# Reading a Binder Interface on a Nudix Hydrolase Domain

The target is a Nudix hydrolase domain-containing protein from Actinomycetes.

Target sequence: MAGVAEPGRWAYLAEGNAKQARKRVAADVLIRDEAGQVLLVDPTYKEHWDLPGGMAEANEPPRAAATRELREELGLTIAVGRVLVIDWDGPHGPWDDQLIFVFDGGTLTATQVQALRLTDDELSGFAFVPHAEAANRLRPDMADRLARALAAQRDGTTDHAERRHQPRK

Starting binder sequence: MLTFEEAKERKTELAEELSKEHGQPFKRILDFDKEEKVFELKLFDANSKLVIVIIFDADGNLLDREEYQ

Here is the predicted structure of the unmutated complex.
Amino acid sequence: MAGVAEPGRWAYLAEGNAKQARKRVAADVLIRDEAGQVLLVDPTYKEHWDLPGGMAEANEPPRAAATRELREELGLTIAVGRVLVIDWDGPHGPWDDQLIFVFDGGTLTATQVQALRLTDDELSGFAFVPHAEAANRLRPDMADRLARALAAQRDGTTDHAERRHQPRK
Amino acid sequence: MLTFEEAKERKTELAEELSKEHGQPFKRILDFDKEEKVFELKLFDANSKLVIVIIFDADGNLLDREEYQ
């Protein structure tokens, strides 16, 4: 195997690897306050709220992406826990498919809640809201995912769904 | 370039028209993609299923529309 370390062969393998299909990965977090309300963020230029989180970067584990996004969006440093939901969302419109993770962010203490800061200029606010209100503020698909994340948190499970968008004709 | 408020008005008109055509109300979500500079309007049915995606450019011109089963 001495030839495997040669510069030309390494570059050839890397080029082949770079051509493999990739999935976009989103990493969101379910965070609650001590009253059990759900933390949402309000992005600018959107009519809907979101769970805190965002897209994983190249070679970034999904949990690390979630951790980074909480710090960048809210100035929040917490240990992001287990996976509650892993969804595949099929291609639709101009968008390719993606994997969507929702992690258990646990419950913030009152002190942690008071320390939250809006540290991302693409967000206009954040709020803790009851689940029923969160469902009304979220996109319908994310509201469904939140409900499944809450059930998974309660039951000690991890949920998985695939959403296909079959075009007409 | 449309402002977000102008796009909301366009969204309302389109969503009401499509609701009549499909015989059902839609929950409607409008987003703007800053990097691609397009507006995206998504229409969901009562079961949270995505039914229609409409893309229009920053000037409000329709780029594409796709419906789902």

All structures and binding outcomes described here come from computation; none has been measured.

## Helix 1 and strand 4

The reference, meaning the best design so far, is at first the starting binder. K8 sits in helix 1 and E67 in strand 4. The model gives no trustworthy placement of this binder on the target, so neither residue can be assigned a contact. The mutant K8Y/E67A swaps a lysine for an aromatic residue and removes an acidic side chain. Does it rank above or below the reference?

Prediction: it ranks lower, and the reference stays as it is. The mutant has no reliable placement either, so there are no contacts to explain the drop, and the two mutations cannot be told apart.

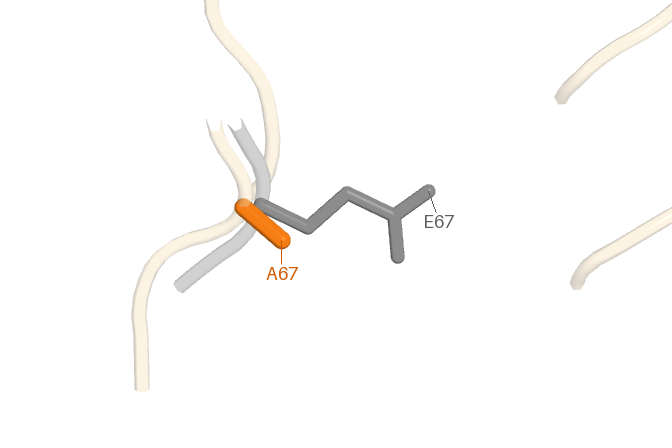
Close-up of E67A, old side chain in gray and new one in orange, with the old binder laid onto the new pose and no target residue close enough to be drawn. Dashes in these pictures mark polar contacts in a single prediction; the text follows the consensus of the predictions, so the two can differ.

D64 is also in strand 4, and it too has no contact that can be read in the reference. The mutant D64V replaces its negative charge with a small nonpolar side chain. What happens to the ranking?

Prediction: the mutant ranks higher and becomes the reference. V64 now lightly touches the target's G93 and P94. A likely reason is that a nonpolar side chain suits a proline surface better than a charged one does.

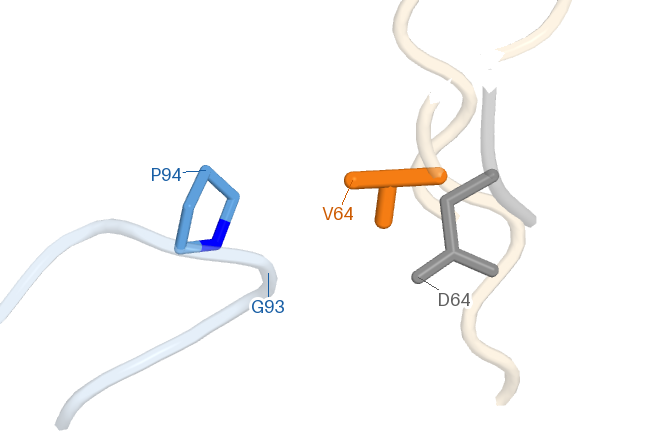
Close-up of D64V beside the target's G93 and P94.

## Strand 1

I29 lies in strand 1, where it packs against the target's H48, R139 and P140. The mutant I29F puts an aromatic ring in its place. Is the exchange favorable?

Prediction: yes, the mutant ranks higher and is carried forward. F29 rests on the same three target residues. Elsewhere, the binder's F4 now packs on K46 and its D31 forms a salt bridge with R139, while K27 loses P140 and E67 no longer packs on R168. The larger aromatic side chain probably fills this site more fully.

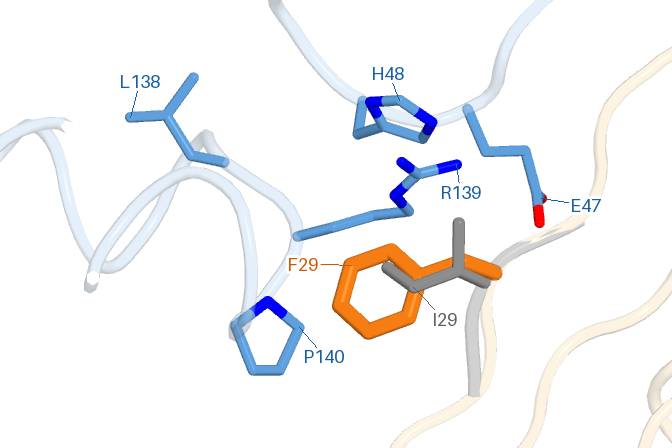
Close-up of I29F with the target's E47, H48, L138, R139 and P140.

Three mutations now come together in K27I/L30I/K34R. In the reference, K27 in strand 1 only grazes the target's P140. L30, in the same strand, packs on E47, and its backbone hydrogen-bonds to E47, including to that residue's own backbone. K34, in the loop that follows, packs on E122 and forms a salt bridge with it. Do these changes move the ranking?

Prediction: hardly at all; the mutant ranks level with the reference, which is kept. I27 packs more firmly on P140, I30 keeps every contact of L30, and R34 keeps the E122 salt bridge while also reaching Y45. The binder's E67, however, loses its salt bridge with R168. The new side chains are close in character to the old ones at positions 30 and 34, which may be why little changes.

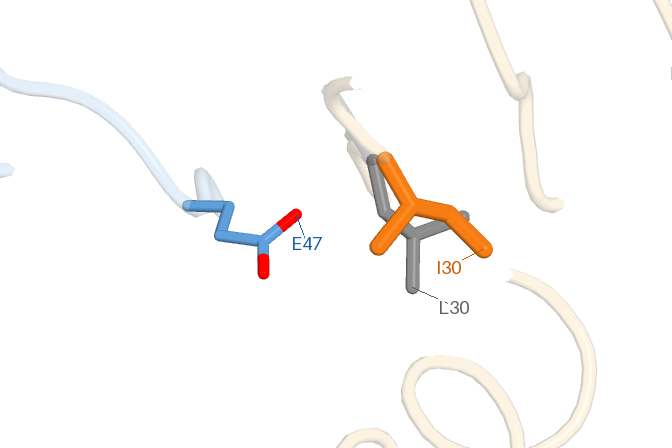
Close-up of L30I beside the target's E47.

## Strand 3 and the C-terminal end

V53, in strand 3, packs on the target's H92. Q69, the binder's last residue, pairs backbone to backbone with Q166 and packs on Q166 and R168. The mutant V53Q/Q69D makes the first position polar and the second acidic. Higher or lower?

Prediction: the mutant ranks higher and becomes the reference. Q53 still packs on H92, and its side chain now hydrogen-bonds to the backbone of H92 and G93. D69 keeps the backbone pairing and adds a salt bridge with R168. In exchange, the binder's E66 loses its contacts with G93 and P167. The added polar and charged contacts plausibly help, but nothing here separates one mutation from the other.

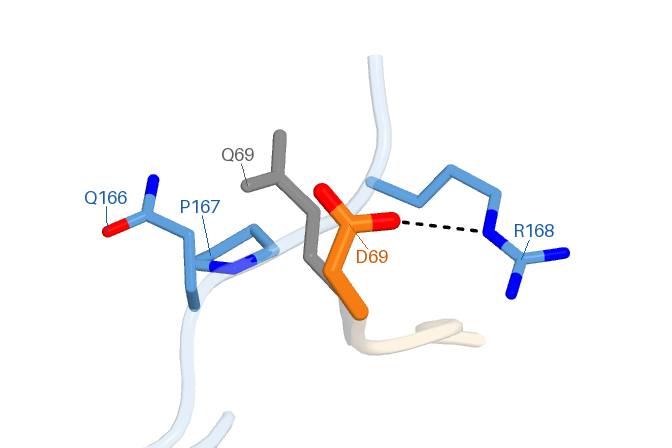
Close-up of Q69D with the target's Q166, P167 and R168.

E67 in strand 4 pairs backbone to backbone with the target's R168, and its side chain forms a salt bridge with the same residue. The mutant E67I removes the charge but keeps some bulk. How much does that matter?

Prediction: very little, since the mutant ranks about even with the reference, which stays. I67 keeps the backbone pairing and packs on R168 in place of the salt bridge. Perhaps the packing makes up for the lost charge pair.

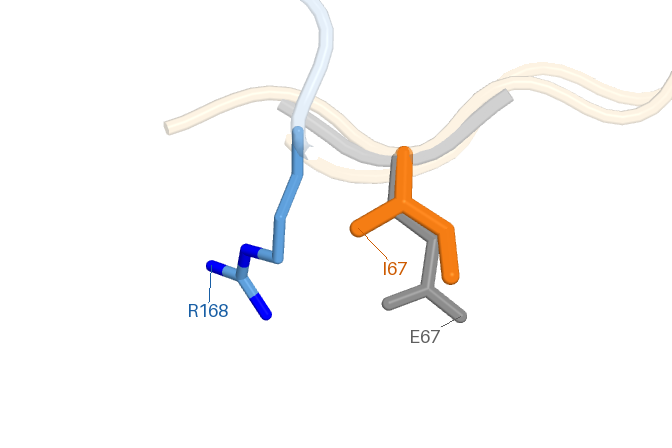
Close-up of E67I beside the target's R168.

The same end of the binder is altered again in E67R/D69E. E67 has the contacts just described; D69 pairs with the backbone of Q166, packs on R168 and forms a salt bridge with it. Position 67 becomes positive, and position 69 keeps its charge on a longer side chain. Where does this mutant fall?

Prediction: it ranks lower, so the reference is unchanged. Both backbone pairings survive, but R67 now sits close to the like-charged R168, and E69 packs on Q166 and R168 without the salt bridge. Repulsion between two arginines is a likely part of the cost, though the mutations were not tried apart.

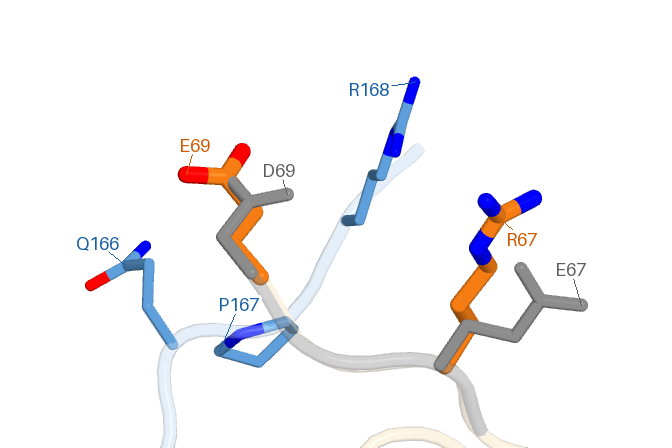
Close-up of E67R and D69E with the target's Q166, P167 and R168.

I55, in strand 3, packs on the target's P94 and W95. The mutant I55Y brings in a larger aromatic side chain with a hydroxyl group. Does this site welcome it?

Prediction: no, the mutant ranks far lower and is set aside. Y55 packs on G93 and P94 and gains a hydrogen bond to W95, but its neighbors shift: E40 no longer packs on W95, V64 leaves P94, and Q53 loses its bond to the backbone of G93. A few contacts appear elsewhere, among them F32 on Y45. The extra size probably disturbs a site that isoleucine fits.

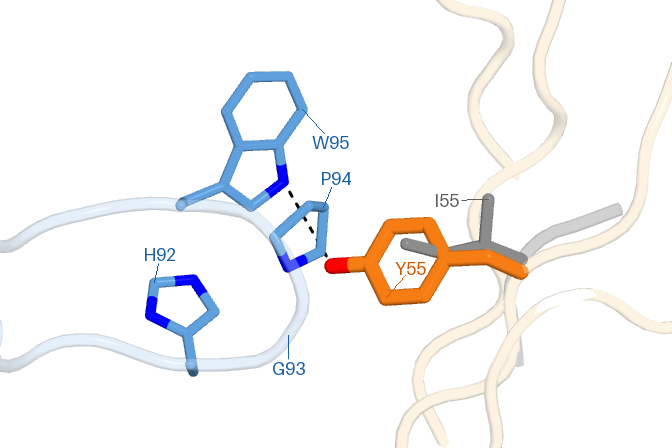
Close-up of I55Y with the target's H92, G93, P94 and W95.

## Strands 1 and 2

D31, in strand 1, packs on the target's K46, hydrogen-bonds to H48 and forms a salt bridge with R139. The mutant D31E keeps the charge and lengthens the side chain slightly. Does so small a change register?

Prediction: it does; the mutant ranks higher and becomes the reference. E31 forms salt bridges with both K46 and R139, although the hydrogen bond to H48 is absent. The longer acid may simply be better able to serve two positive residues.

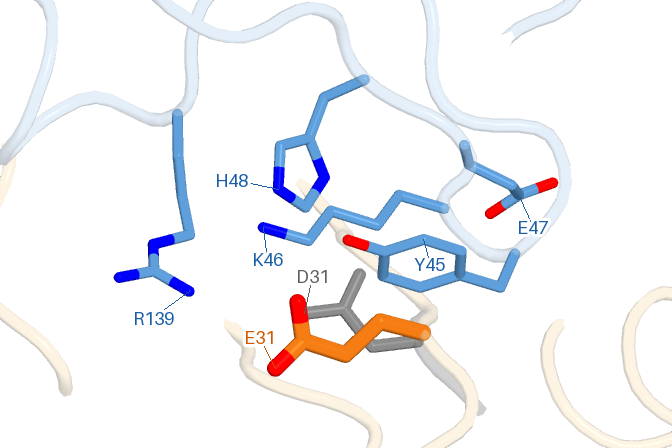
Close-up of D31E with the target's Y45, K46, E47, H48 and R139.

E40, in strand 2, packs on the target's W95 and hydrogen-bonds to it. D69 still has its backbone pairing with Q166 and its salt bridge with R168. The mutant E40Y/D69N takes away both negative charges. What is the result?

Prediction: the mutant ranks far lower, and the reference stands. Y40 packs on W95 without the hydrogen bond, while N69 keeps the backbone pairing but packs on Q166 and loses the salt bridge. Around them, E36 drops off W95, and Q53 gives up H92 and the backbone of G93 for a hydrogen bond to W95. Losing the charge pair with R168 is one plausible cost, but the two mutations cannot be weighed separately.

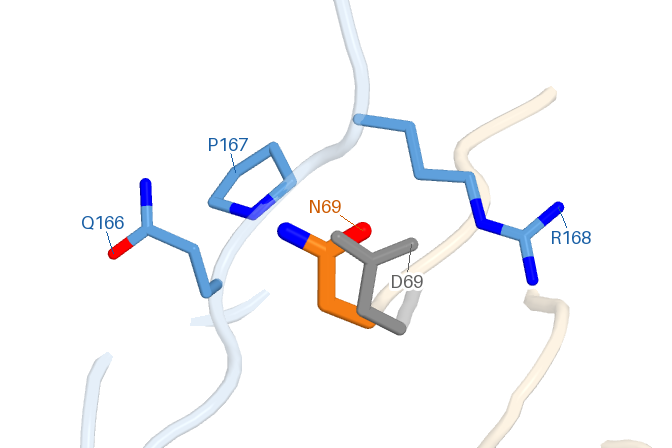
Close-up of D69N with the target's Q166, P167 and R168.

## From strand 2 to strand 4

F44, in strand 2, packs on the target's R139 and P140. L50, in the loop after it, only brushes H92 and H165. R65, in strand 4, has no lasting contact with the target. The mutant F44Y/L50F/R65E changes all three. Higher, lower or level?

Prediction: higher, and all three mutations enter the reference. Y44 packs on P140 and gains a hydrogen bond to D141, F50 packs properly on H92 and H165, and E65 still touches nothing steadily. E31 also regains its hydrogen bond to H48. A larger aromatic side chain between two histidines is a sensible gain, yet the credit cannot be divided among the three.

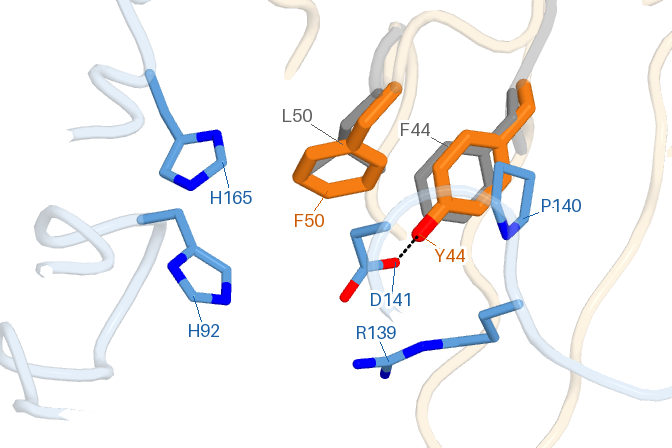
Close-up of F44Y and L50F with the target's H92, R139, P140, D141 and H165.

## Helix 1, strand 1 and strand 2

F4, in helix 1, packs on the target's Y45, K46 and E47. E31 packs on K46 and H48, hydrogen-bonds to H48 and forms a salt bridge with R139. E36, in a loop, packs on W95. What does the mutant F4Q/E31M/E36Q do to the ranking?

Prediction: it ranks lower, leaving the reference as it was. Q4 has no steady contact, M31 keeps only its packing on K46, and Q36 still packs on W95. The binder also loses a backbone hydrogen bond from L30 to E47. An uncharged methionine cannot form a salt bridge with R139, which may contribute, but the share of each mutation is unknown.

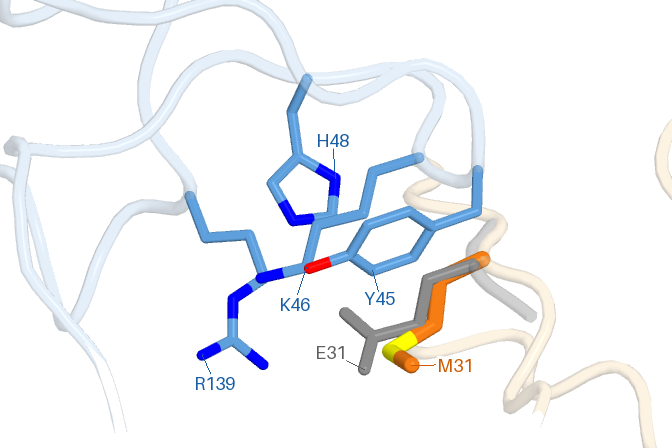
Close-up of E31M with the target's Y45, K46, H48 and R139.

In the reference, F29 packs on the target's H48, R139 and P140, F32 pairs with the backbone of Y45, and E66 in strand 4 lightly touches P167. The mutant F29L/F32L/E66L turns all three into leucine. Is leucine an adequate stand-in?

Prediction: not in this combination, which ranks lower and is not kept. L29 loses P140, L32 keeps its pairing and adds packing on Y45, and L66 grazes G93 instead of P167. Y44 also loses its hydrogen bond to D141, and F50 its packing on H165. The smaller, non-aromatic side chain at position 29 may be part of the reason.

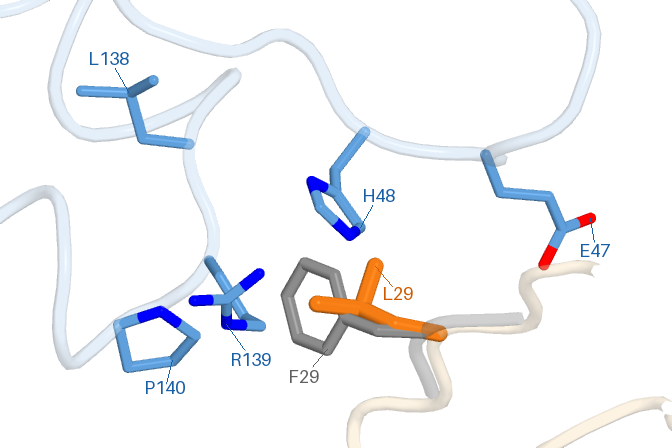
Close-up of F29L with the target's E47, H48, L138, R139 and P140.

Y44 packs on the target's P140 and hydrogen-bonds to D141. The mutant Y44W exchanges it for a larger aromatic residue. Which side of the reference does it land on?

Prediction: neither; the two rank about the same, and the reference is retained. W44 packs on R139, P140 and D141, but the hydrogen bond to D141 is gone and S48 no longer packs on P140. Broader packing may offset the lost polar contact.

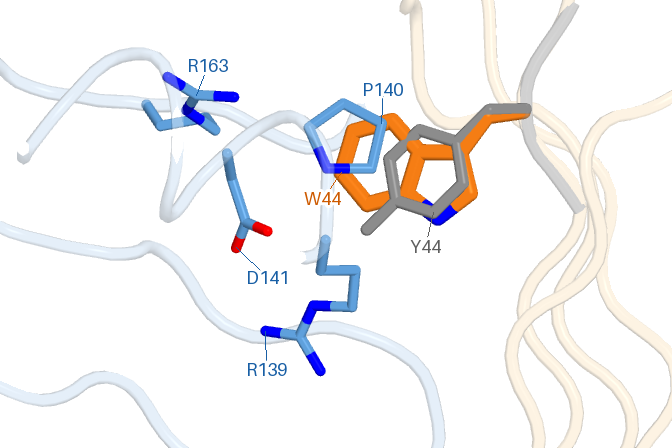
Close-up of Y44W with the target's R139, P140, D141 and R163.

E31 has its contacts with K46, H48 and R139 as before. The mutant E31D shortens the side chain while keeping its charge. Does the ranking notice?

Prediction: yes, the mutant ranks lower, and E31 stays. D31 shows the same contacts as E31, and Y44 even gains packing on R139, so the contacts do not explain the drop. It does agree with the earlier gain from the longer acid in this place.

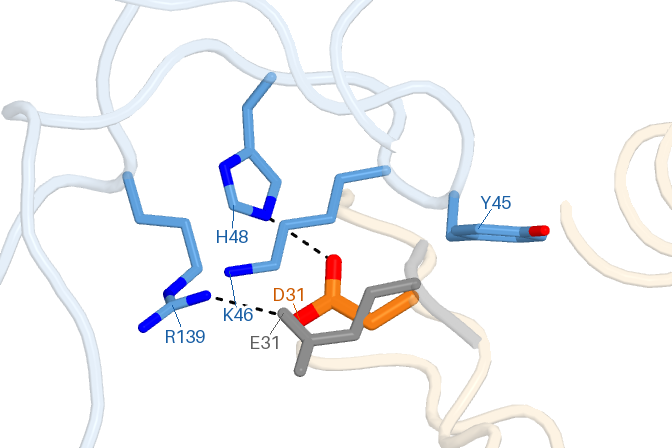
Close-up of E31D with the target's Y45, K46, H48 and R139.

F29 still packs on H48, R139 and P140. The mutant F29I, a single mutation, puts back the starting design's isoleucine in the current reference. Has the rest of the interface made the aromatic ring dispensable?

Prediction: apparently not, because the mutant ranks lower and F29 is kept. I29 packs on H48 and R139 but no longer on P140. The smaller side chain probably covers less of the site.

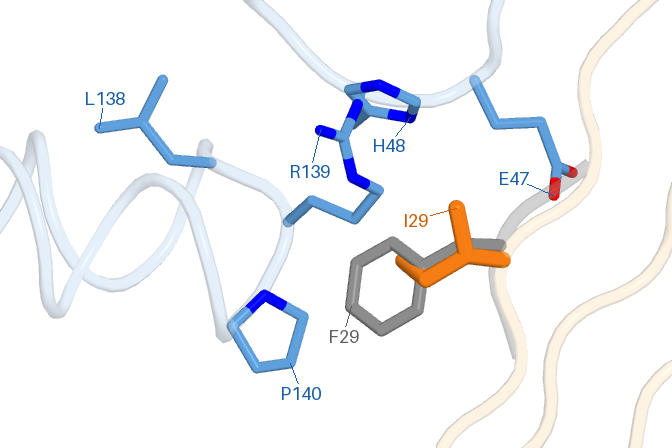
Close-up of F29I with the target's E47, H48, L138, R139 and P140.

## The final design

The overall best is the F44Y/L50F/R65E mutant, which also carries D64V, I29F, V53Q, Q69D and D31E. It ranks far higher than the starting binder, and its predicted interface is a confident one.

Final binder sequence: MLTFEEAKERKTELAEELSKEHGQPFKRFLEFDKEEKVFELKLYDANSKFVIQIIFDADGNLLVEEEYD

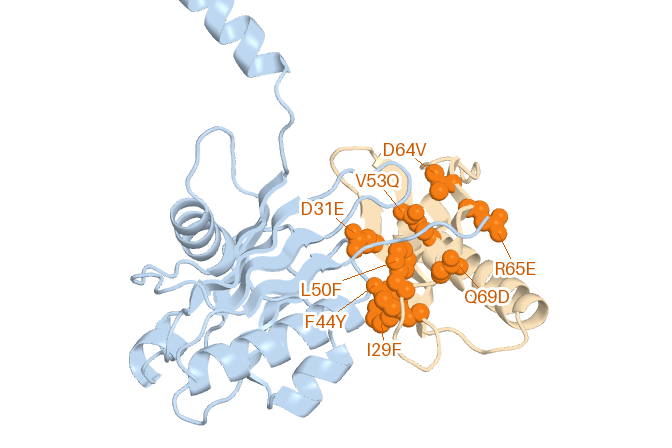
The whole final complex, target in pale blue and binder in pale orange, with the side chains that differ from the start shown as orange spheres.

## What this target wants from a binder

The predictions favor a phenylalanine at position 29, against the target's H48, R139 and P140. Isoleucine ranks lower there in both backgrounds, and leucine appears only in a lower-ranked combination. Next to it, position 31 should be acidic to face K46 and R139, with glutamate favored over aspartate in both directions tested.

Around P94 and W95, the predictions favor modest nonpolar side chains: valine at 64 rather than aspartate, and isoleucine at 55 rather than bulky tyrosine. E40 contacts W95 as well, though its replacement was tested only alongside a change at 69.

Near R168, negative charge suits position 69, but every test there came with another mutation. Position 67 tolerates glutamate or isoleucine, both of which keep the backbone pairing; an arginine facing R168 is best avoided.

Other preferences are less certain. Position 44 accepts tyrosine or tryptophan equally. Q53 at H92 and G93, F50 between H92 and H165, and F4 over Y45 to E47 all make fitting contacts, but none was tested alone. L30 pairing with E47 and K34 facing E122 also help form the modelled interface, and similar residues there leave the ranking level.